Engineer: The target is a bacterial N-acetyltransferase, or possibly one domain of it: MEIKRGDYWLTDQKEKMDLSVIHSLLTSVYWAEGRSFETVKLSVENSYCLALFHKTQQIGFARVITDYCTLAYLCDVFILPQFQGQGLGKWLIQNVLNSDRLKAVQKFMLATGDAHGLYAQFGFGRLKHPEIYMELKK

The starting binder is an antibody Fv: VH: EVQLQQSGAELVRAGSSVKMSCKASGYELTGRPINWVKQRPGQGLEWIGYIHPFDGKAKYNEKFKGKTTLTVDKSSSTAYMQLRSLTSEDSAVYFCARWPGLGIGPNDDYWGQGTTLTVSS VL: DISMTQGTSSLSARLGDRVTISCRASQDIFFFLNWYQQKPDGTVSLLIYYANVLQSGVPSRFSGSGSGTDYSLTISTLEQEDIATYFCQQPKRSPYTFGGGTKLEIK

Backbone model:
Amino acid sequence: MEIKRGDYWLTDQKEKMDLSVIHSLLTSVYWAEGRSFETVKLSVENSYCLALFHKTQQIGFARVITDYCTLAYLCDVFILPQFQGQGLGKWLIQNVLNSDRLKAVQKFMLATGDAHGLYAQFGFGRLKHPEIYMELKK
Amino acid sequence: EVQLQQSGAELVRAGSSVKMSCKASGYELTGRPINWVKQRPGQGLEWIGYIHPFDGKAKYNEKFKGKTTLTVDKSSSTAYMQLRSLTSEDSAVYFCARWPGLGIGPNDDYWGQGTTLTVSS
Amino acid sequence: DISMTQGTSSLSARLGDRVTISCRASQDIFFFLNWYQQKPDGTVSLLIYYANVLQSGVPSRFSGSGSGTDYSLTISTLEQEDIATYFCQQPKRSPYTFGGGTKLEIK
Repeated sequence: MEIKRGDYWLTDQKEKMDLSVIHSLLTSVYWAEGRSFETVKLSVENSYCLALFHKTQQIGFARVITDYCTLAYLCDVFILPQFQGQGLGKWLIQNVLNSDRLKAVQKFMLATGDAHGLYAQFGFGRLKHPEIYMELKK
Repeated sequence: EVQLQQSGAELVRAGSSVKMSCKASGYELTGRPINWVKQRPGQGLEWIGYIHPFDGKAKYNEKFKGKTTLTVDKSSSTAYMQLRSLTSEDSAVYFCARWPGLGIGPNDDYWGQGTTLTVSS
Repeated sequence: DISMTQGTSSLSARLGDRVTISCRASQDIFFFLNWYQQKPDGTVSLLIYYANVLQSGVPSRFSGSGSGTDYSLTISTLEQEDIATYFCQQPKRSPYTFGGGTKLEIK
């Protein structure tokens, strides 16, 4: 899949994604600090990913942990600061949610500390039944 | 409008502890970490650590491990830094701050006004 | 740890001069570089983030450039209000380290 908007374009073709850029950018955020290049590579290989480009430069990324048919977990979403504030975040998320690869998925989930307003525009809301979710931290 | 408002100046004796606060006003704390920075008189800036306001996880500069404890109270939108076993080397201005990140949320910069700590013998 | 080095600790220039302050990282920081201004009253504020993105409200005479390990802050036309100490900082990897600062004075 490739979708264009002027000089901007989106692709889910992993061979066009720059793993070096993805690794460098992800390891600068608190939730992915210290993540090895090999972990980034493996996570990209085993997830559905969408990359955002300006001309030849990768400027954004989103990763979906999924089996393509039951559940999708959206994570690792970023856009380079120079390109923020132009609606590209909405465009990236819209195309993740509208992807043909994910059309059978019944439920999307994510965690966010500061982007609730953005994701609410796409119909994300708080967990209806948070009491049924559990986590194990290793 | 979001502001980081820090507690007032402190004069404390060597060997004691102090706890200073950093309150976010205008909005609830967002998902970005609150950083703490030390500046001794006439000197540069030194990163102490951060605390993430949602899960309360802290990360420390190794130099300040054992000296500092960072906490957050989500209900009051307030981050705290405790310094213990105070010495004259701890006399400084301490800032809390947020700076831009890669997330697609608001990309704001906020620095508190600083809290001056004076440690007396 | 990533160390940050500013080549000069103080710098004198005349009003209207073009001023450049350098910052070198001990390893590639991939444009993760902030520039801060500390006014004489102690107030710290962000000028530039991600190497070259101007913070909202900062005058356009400020600009940032560089890549890899070598970055710089430029003031195209120095003004009286620009008397301050300027710090670079890498927010790429903890510990988030600052340069030693460059105090800018007007001759």

Where does it sit?

Analyst: On a patch of helices and loops, including Ser24 to Glu33, Val77 to Gly85 and Gly113 to Leu118. Binder residues are labelled HC or LC for heavy or light chain, numbered sequentially along each; unlabelled residues are the target's. Every structure and binding effect here is computed, not measured. Each round is compared with the parent, the best design so far.

Engineer: LC Tyr50 in CDR-L2 rests on Leu80, Pro81 and Gln82, and LC Ser94 in CDR-L3 hydrogen-bonds to Glu33. Tell me if LC Tyr50→Val/LC Ser94→Arg compromises binding.

Analyst: Yes, predicted binding is badly compromised, and no reliable pose emerges. Valine may be too small to replace the ring, though either swap could be responsible.

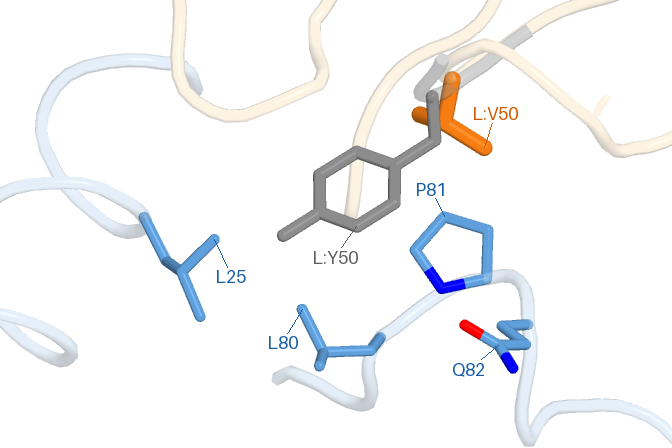
LC Tyr50→Val near Leu25, Leu80, Pro81 and Gln82, with the old side chain gray, the new one orange and target residues blue. Here and below, any dashes link polar atoms that lie close in one sampled model; the text goes by what most predictions agree on, which may be fewer bonds.

Engineer: HC Arg32 in CDR-H1 grazes Asp114, and HC Tyr50 in CDR-H2 hydrogen-bonds to Glu33. Should HC Arg32→Ser/HC Tyr50→His keep, gain or lose binding?

Analyst: It is likely to lose a great deal. The placement is too uncertain to read contacts from, but both side chains shorten and may no longer reach their acidic neighbours.

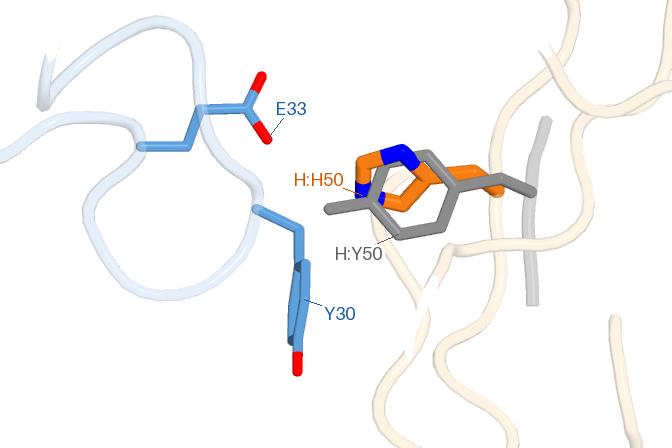
HC Tyr50→His beside Tyr30 and Glu33.

Engineer: HC Ile104 in CDR-H3 nestles against Val77, Phe78, Ile79 and Leu118, while LC Tyr50 covers Leu80 to Gln82. Is binding lost with HC Ile104→Gly/LC Tyr50→Arg?

Analyst: Yes, predicted binding declines sharply, with no trustworthy pose. Stripping a side chain from a hydrophobic pocket and trading a ring for a charge could each be costly.

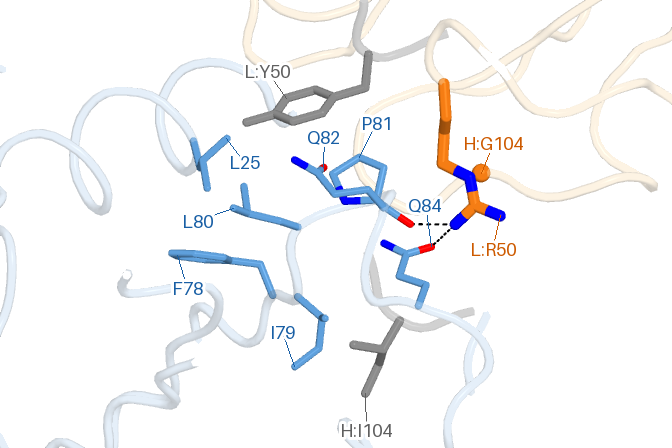
HC Ile104→Gly/LC Tyr50→Arg with Leu25, Phe78 to Gln82, and Gln84.

Engineer: HC Lys59 in CDR-H2 leans on Glu33, the hydrogen-bond partner of LC Ser94. Suppose HC Lys59→Arg/LC Ser94→Arg were present. Would this be a poorer binder?

Analyst: No, it is predicted to be about as good. LC Arg94 forms a salt bridge with Glu33 while HC Arg59 loses steady contact, so gain and loss may cancel. That tolerance casts suspicion on LC Tyr50→Val in the first round.

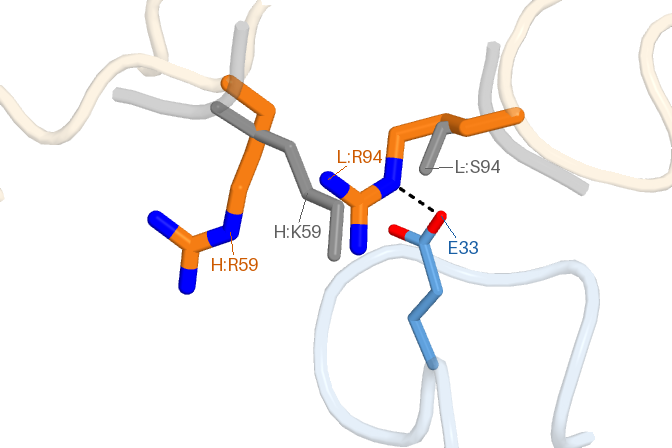
HC Lys59→Arg/LC Ser94→Arg around Glu33.

Engineer: HC Gly105 in CDR-H3 brushes Asp114 and Ala115, and LC Ala51 in CDR-L2 has no stable contact. Tell me if HC Gly105→Glu/LC Ala51→Thr compromises binding.

Analyst: It doesn't; it greatly strengthens predicted binding and becomes the parent. HC Glu105 lies against Leu118, presumably through its carbon stem, while LC Thr51 stays off the target. HC Gly103 gains a backbone-to-backbone hydrogen bond with Ile79, HC Leu102 trades Pro81 for Phe78, and HC Ile104 trades Phe78 for Gly89. A better-seated CDR-H3 is plausible, though neither swap is isolated.

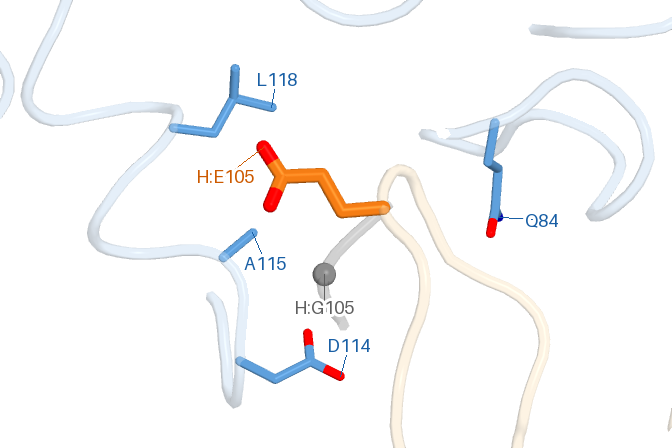
HC Gly105→Glu near Gln84, Asp114, Ala115 and Leu118.

Engineer: The HC Gly103 backbone bonds to Ile79 and Gln84, HC Glu105 meets Leu118, and LC Val53 in CDR-L2 touches Pro81 and Gln82. Do you expect HC Gly103→Ser/HC Glu105→Trp/LC Val53→Gln to keep, gain or lose binding?

Analyst: To lose it heavily, by prediction. All three positions keep their partners, so their contacts don't explain it. Elsewhere, hydrogen bonds from HC Asp55 to Tyr30 and LC Asn52 to Gln82 disappear.

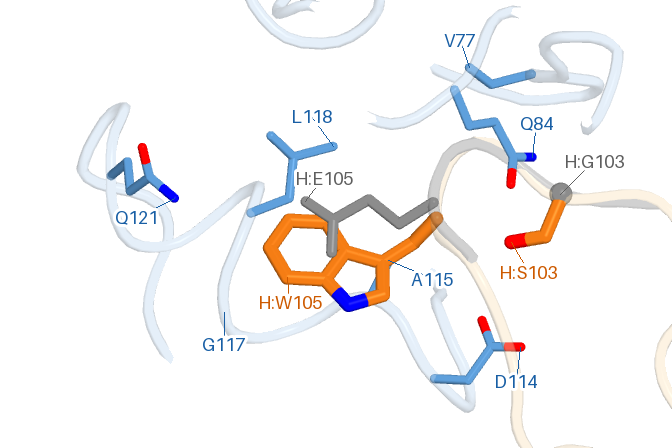
HC Gly103→Ser/HC Glu105→Trp with Val77, Gln84, Asp114, Leu118 and neighbours.

Engineer: HC Tyr50 lies on Tyr30 and bonds to Glu33, and LC Tyr49 in the framework sits on Pro81. Is binding lost with HC Tyr50→Trp/LC Tyr49→Glu?

Analyst: Yes, modelled binding declines. HC Trp50 moves to Ala32, bonding to its backbone, and LC Glu49 contacts Tyr30 and Pro81. The HC Lys59 salt bridge to Glu33 and the HC Glu105 contact with Leu118 vanish, perhaps outweighing the new contacts.

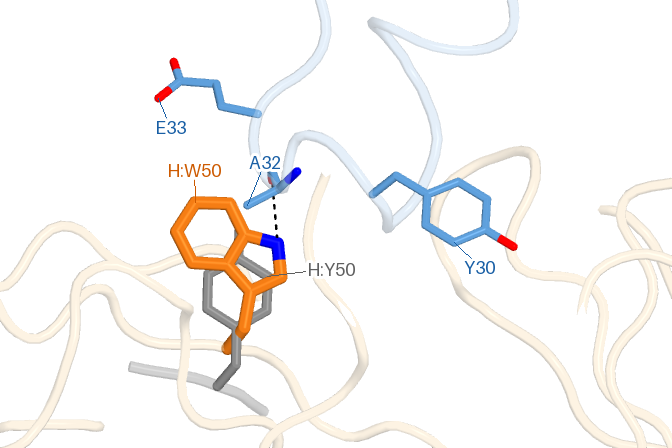
HC Tyr50→Trp beside Tyr30, Ala32 and Glu33.

Engineer: HC Lys57 in CDR-H2 skims Tyr30, HC Gly103 holds Ile79 and Gln84, and HC Glu105 touches Leu118. Suppose HC Lys57→Trp/HC Gly103→Leu/HC Glu105→Gln were present. Would the binder be poorer?

Analyst: Yes, far poorer in the prediction, with no dependable pose. Leucine might hinder the loop's close backbone approach, but the three swaps can't be separated.

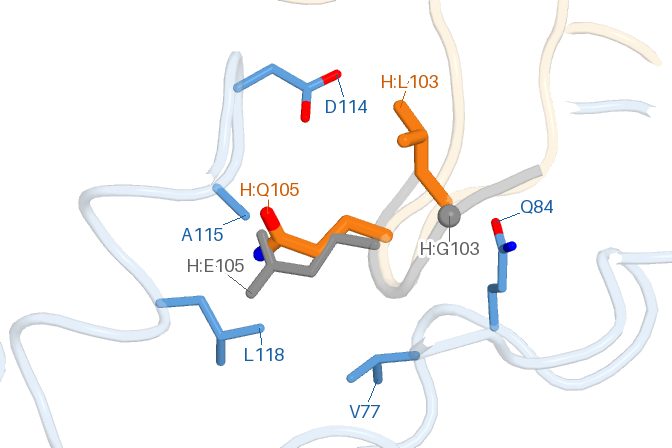
HC Gly103→Leu/HC Glu105→Gln near Val77, Gln84, Asp114, Ala115 and Leu118.

Engineer: HC Gly101 in CDR-H3 has no lasting contact, and LC Ser94 bonds to Glu33. Tell me if HC Gly101→Glu/LC Ser94→Thr compromises binding.

Analyst: It doesn't; predicted binding strengthens, and this is the new parent. LC Thr94 retains a hydroxyl and the Glu33 bond, while HC Glu101 only grazes Ser28, Val29 and Tyr30. The contacts hardly account for the gain; replacing glycine may stiffen the loop.

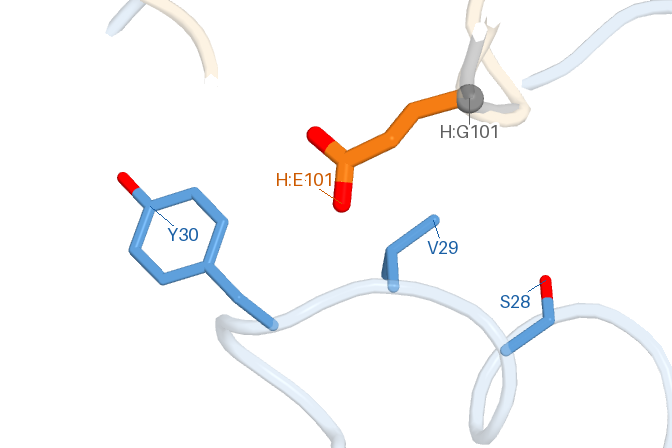
HC Gly101→Glu beside Ser28, Val29 and Tyr30.

Engineer: In CDR-H2, HC His52 lies against Tyr30 and HC Phe54 has no regular partner. LC Lys92 in CDR-L3 just reaches Ser24, Thr27 and Ser28. Should HC His52→Leu/HC Phe54→Arg/LC Lys92→Arg keep, gain or lose binding?

Analyst: It is likely to gain, and all three swaps join the parent. LC Arg92 hydrogen-bonds to Ser24, including its backbone, and to Ser28; its guanidinium offers more donors than lysine does. HC Leu52 stays on Tyr30 and HC Arg54 makes no firm contact. CDR-H1 gains contacts with Tyr30 and Asp114, while HC Tyr50 loses its Glu33 bond. The credit belongs to the set.

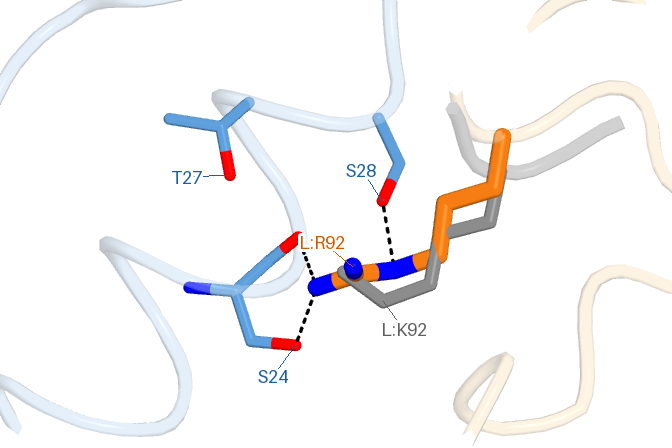
LC Lys92→Arg with Ser24, Thr27 and Ser28.

Engineer: HC Trp99 in CDR-H3 stays clear of the target, and LC Pro91 in CDR-L3 brushes Ser28. Is binding lost with HC Trp99→Phe/LC Pro91→Ser?

Analyst: No, it's predicted to be preserved, so the parent stands. HC Phe99 remains clear and LC Ser91 still only brushes Ser28, which probably explains the tolerance.

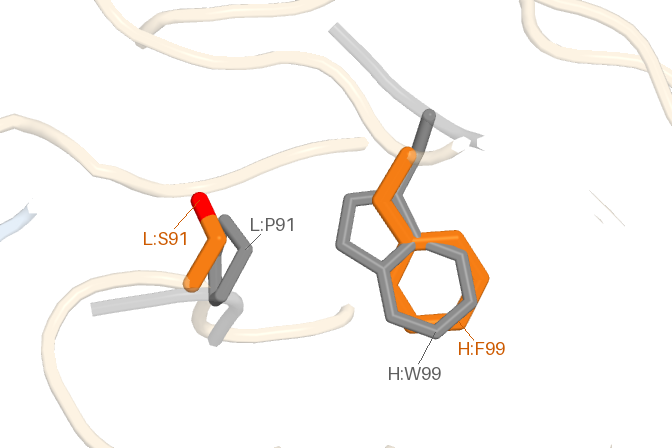
HC Trp99→Phe/LC Pro91→Ser, with no target residue close enough to draw.

Engineer: HC Tyr50 rests on Tyr30, and LC Tyr50 on Leu80, Pro81 and Gln82. Suppose HC Tyr50→Ser/LC Tyr50→Lys were present. Would this become a poorer binder?

Analyst: Yes, a much poorer one, as modelled. HC Ser50 loses its hold, LC Lys50 manages only Pro81 and a backbone bond to Gln82, and LC Arg92 leaves Ser28. Neither replacement seems to supply a ring's broad surface.

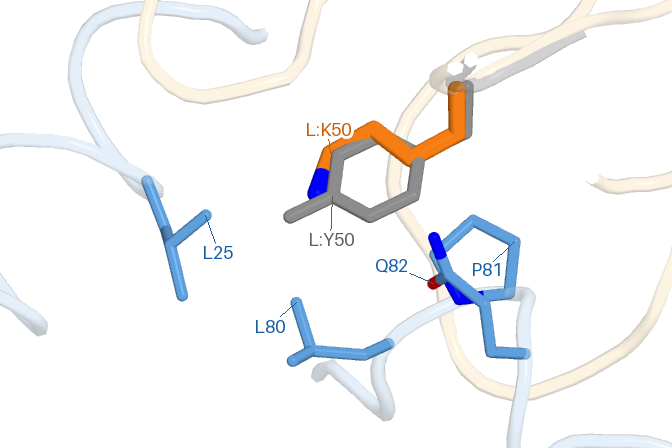
LC Tyr50→Lys near Leu25, Leu80, Pro81 and Gln82.

Engineer: HC Pro106 in CDR-H3 sits against Gln84 and Gly85, and LC Arg92 bonds to Ser24 and Ser28. Tell me if HC Pro106→Ile/LC Arg92→Gln compromises binding.

Analyst: Yes, severely, according to the prediction. LC Gln92 touches Ser28 without those hydrogen bonds. HC Ile106 gains a backbone bond to Gln84 but leaves Gly85, and HC Asp55 loses its salt bridge to Lys137. Arginine's reach and proline's rigidity may both matter.

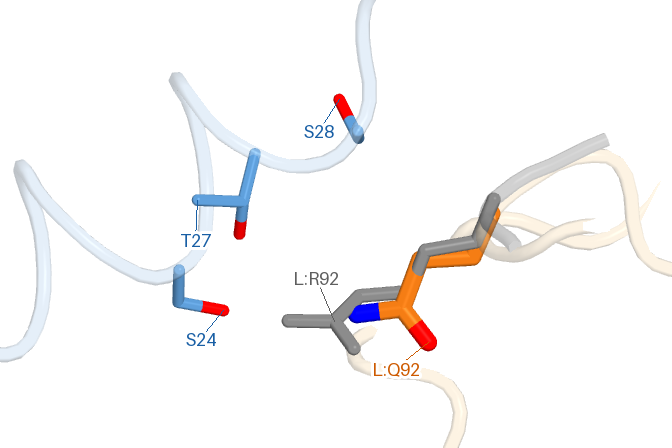
LC Arg92→Gln beside Ser24, Thr27 and Ser28.

Engineer: Neither HC Glu28 in CDR-H1 nor LC Phe31 in CDR-L1 steadily touches the target. Is HC Glu28→Gly/LC Phe31→Gly expected to keep, gain or lose binding?

Analyst: It is likely to keep it, leaving the parent in place. Neither glycine engages the target, and LC Arg92 exchanges a bond to Ser24 for bonds to Thr27. Both side chains appear dispensable here.

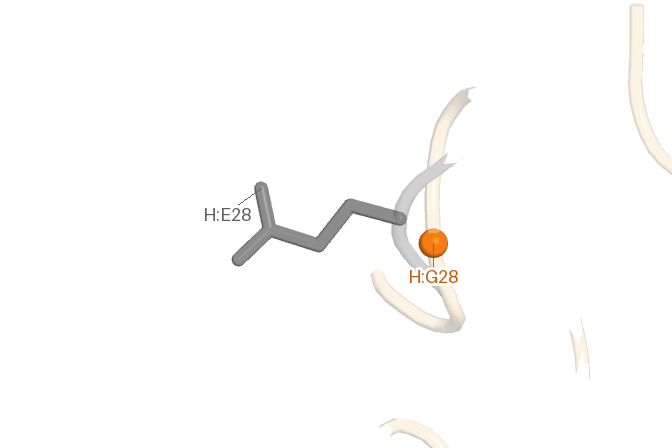
HC Glu28→Gly, with no target residue near enough to show.

Engineer: HC Gly103 bonds to Ile79 and Gln84, HC Pro106 meets Gln84 and Gly85, and LC Tyr50 spans Leu80 to Gln82. Is binding lost with HC Gly103→Gln/HC Pro106→Gly/LC Tyr50→Trp?

Analyst: Yes, computed binding declines. LC Trp50 keeps those partners, adds Leu25 and bonds to Gln82, although LC Asn52 loses its own Gln82 bond. HC Gln103 retains the backbone bonds, and HC Gly106 has just a backbone bond to Gln84. Losing proline's packing and stiffness may outweigh the larger ring.

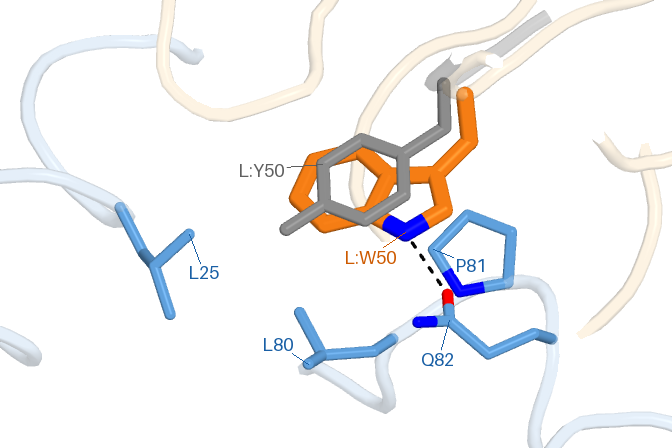
LC Tyr50→Trp with Leu25, Leu80, Pro81 and Gln82.

Engineer: HC Leu52 lies on Tyr30, and LC Arg93 in CDR-L3 presses on Thr27, bonding to its side chain and backbone. Suppose HC Leu52→Phe/LC Arg93→Thr were present. Would the binder be poorer?

Analyst: Yes, it is predicted to be poorer. LC Thr93 leaves Thr27, probably for lack of reach, and only skims Glu33. HC Phe52 stays on Tyr30, but the HC Gly31 backbone bond to Tyr30 goes, so either swap may contribute.

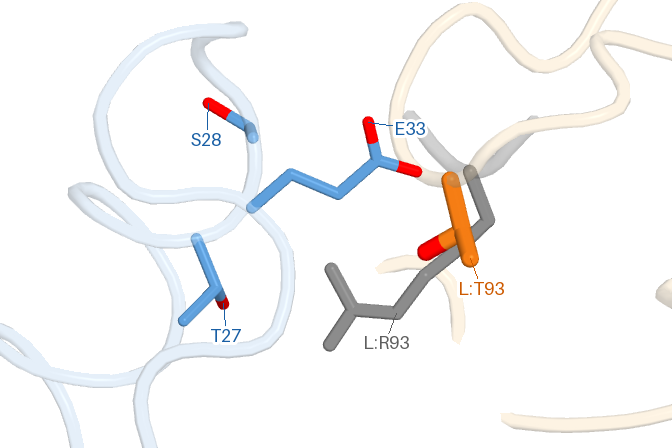
LC Arg93→Thr near Thr27, Ser28 and Glu33.

Engineer: Which design is best overall?

Analyst: The round ten design, predicted to bind far better than the start, with a confidently modelled interface. It carries HC His52→Leu/HC Phe54→Arg/HC Gly101→Glu/HC Gly105→Glu/LC Ala51→Thr/LC Lys92→Arg/LC Ser94→Thr.

Its sequence is: VH: EVQLQQSGAELVRAGSSVKMSCKASGYELTGRPINWVKQRPGQGLEWIGYILPRDGKAKYNEKFKGKTTLTVDKSSSTAYMQLRSLTSEDSAVYFCARWPELGIEPNDDYWGQGTTLTVSS VL: DISMTQGTSSLSARLGDRVTISCRASQDIFFFLNWYQQKPDGTVSLLIYYTNVLQSGVPSRFSGSGSGTDYSLTISTLEQEDIATYFCQQPRRTPYTFGGGTKLEIK

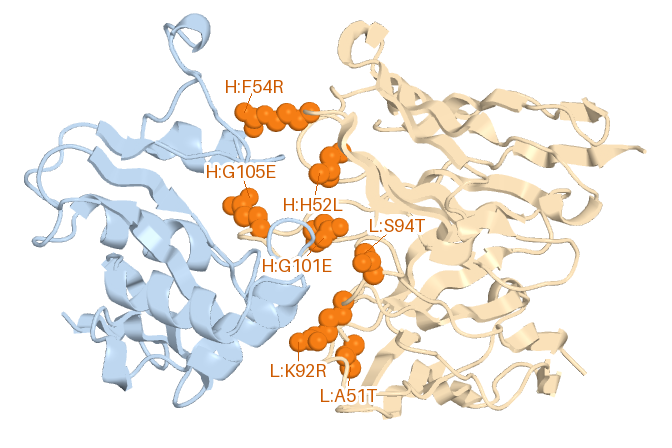
The whole final complex, with the target pale blue, the binder pale orange and side chains that differ from the start as orange spheres.

Engineer: What does this target want from a binder?

Analyst: The predictions favor a closely seated CDR-H3. Hydrophobic HC Leu102 meets Leu25, Val29 and Phe78, and HC Ile104 meets Val77, Gly89, Ile93 and Leu118. Between them, HC Gly103 bonds through its backbone to Ile79 and Gln84, while HC Glu105 covers Leu118 and HC Pro106 fits against Gln84 and Gly85.

On the flanks, they favor rings, with LC Tyr49 and LC Tyr50 on Pro81, LC Phe32 on Leu25, and HC Tyr50 alongside aliphatic HC Leu52 on Tyr30. Long hydrogen-bond donors, LC Arg92 and LC Arg93, suit Ser24, Thr27 and Ser28. Glu33 takes the hydroxyl of LC Thr94 and the charge of HC Lys59, while HC Arg32 pairs with Asp114 and HC Asp55 with Lys137.

They disfavor replacing either chain's Tyr50, enlarging HC Gly103, removing HC Ile104 or HC Pro106, and shortening the CDR-L3 arginines. Because every round combines swaps, those cautions are inferences about the individual positions.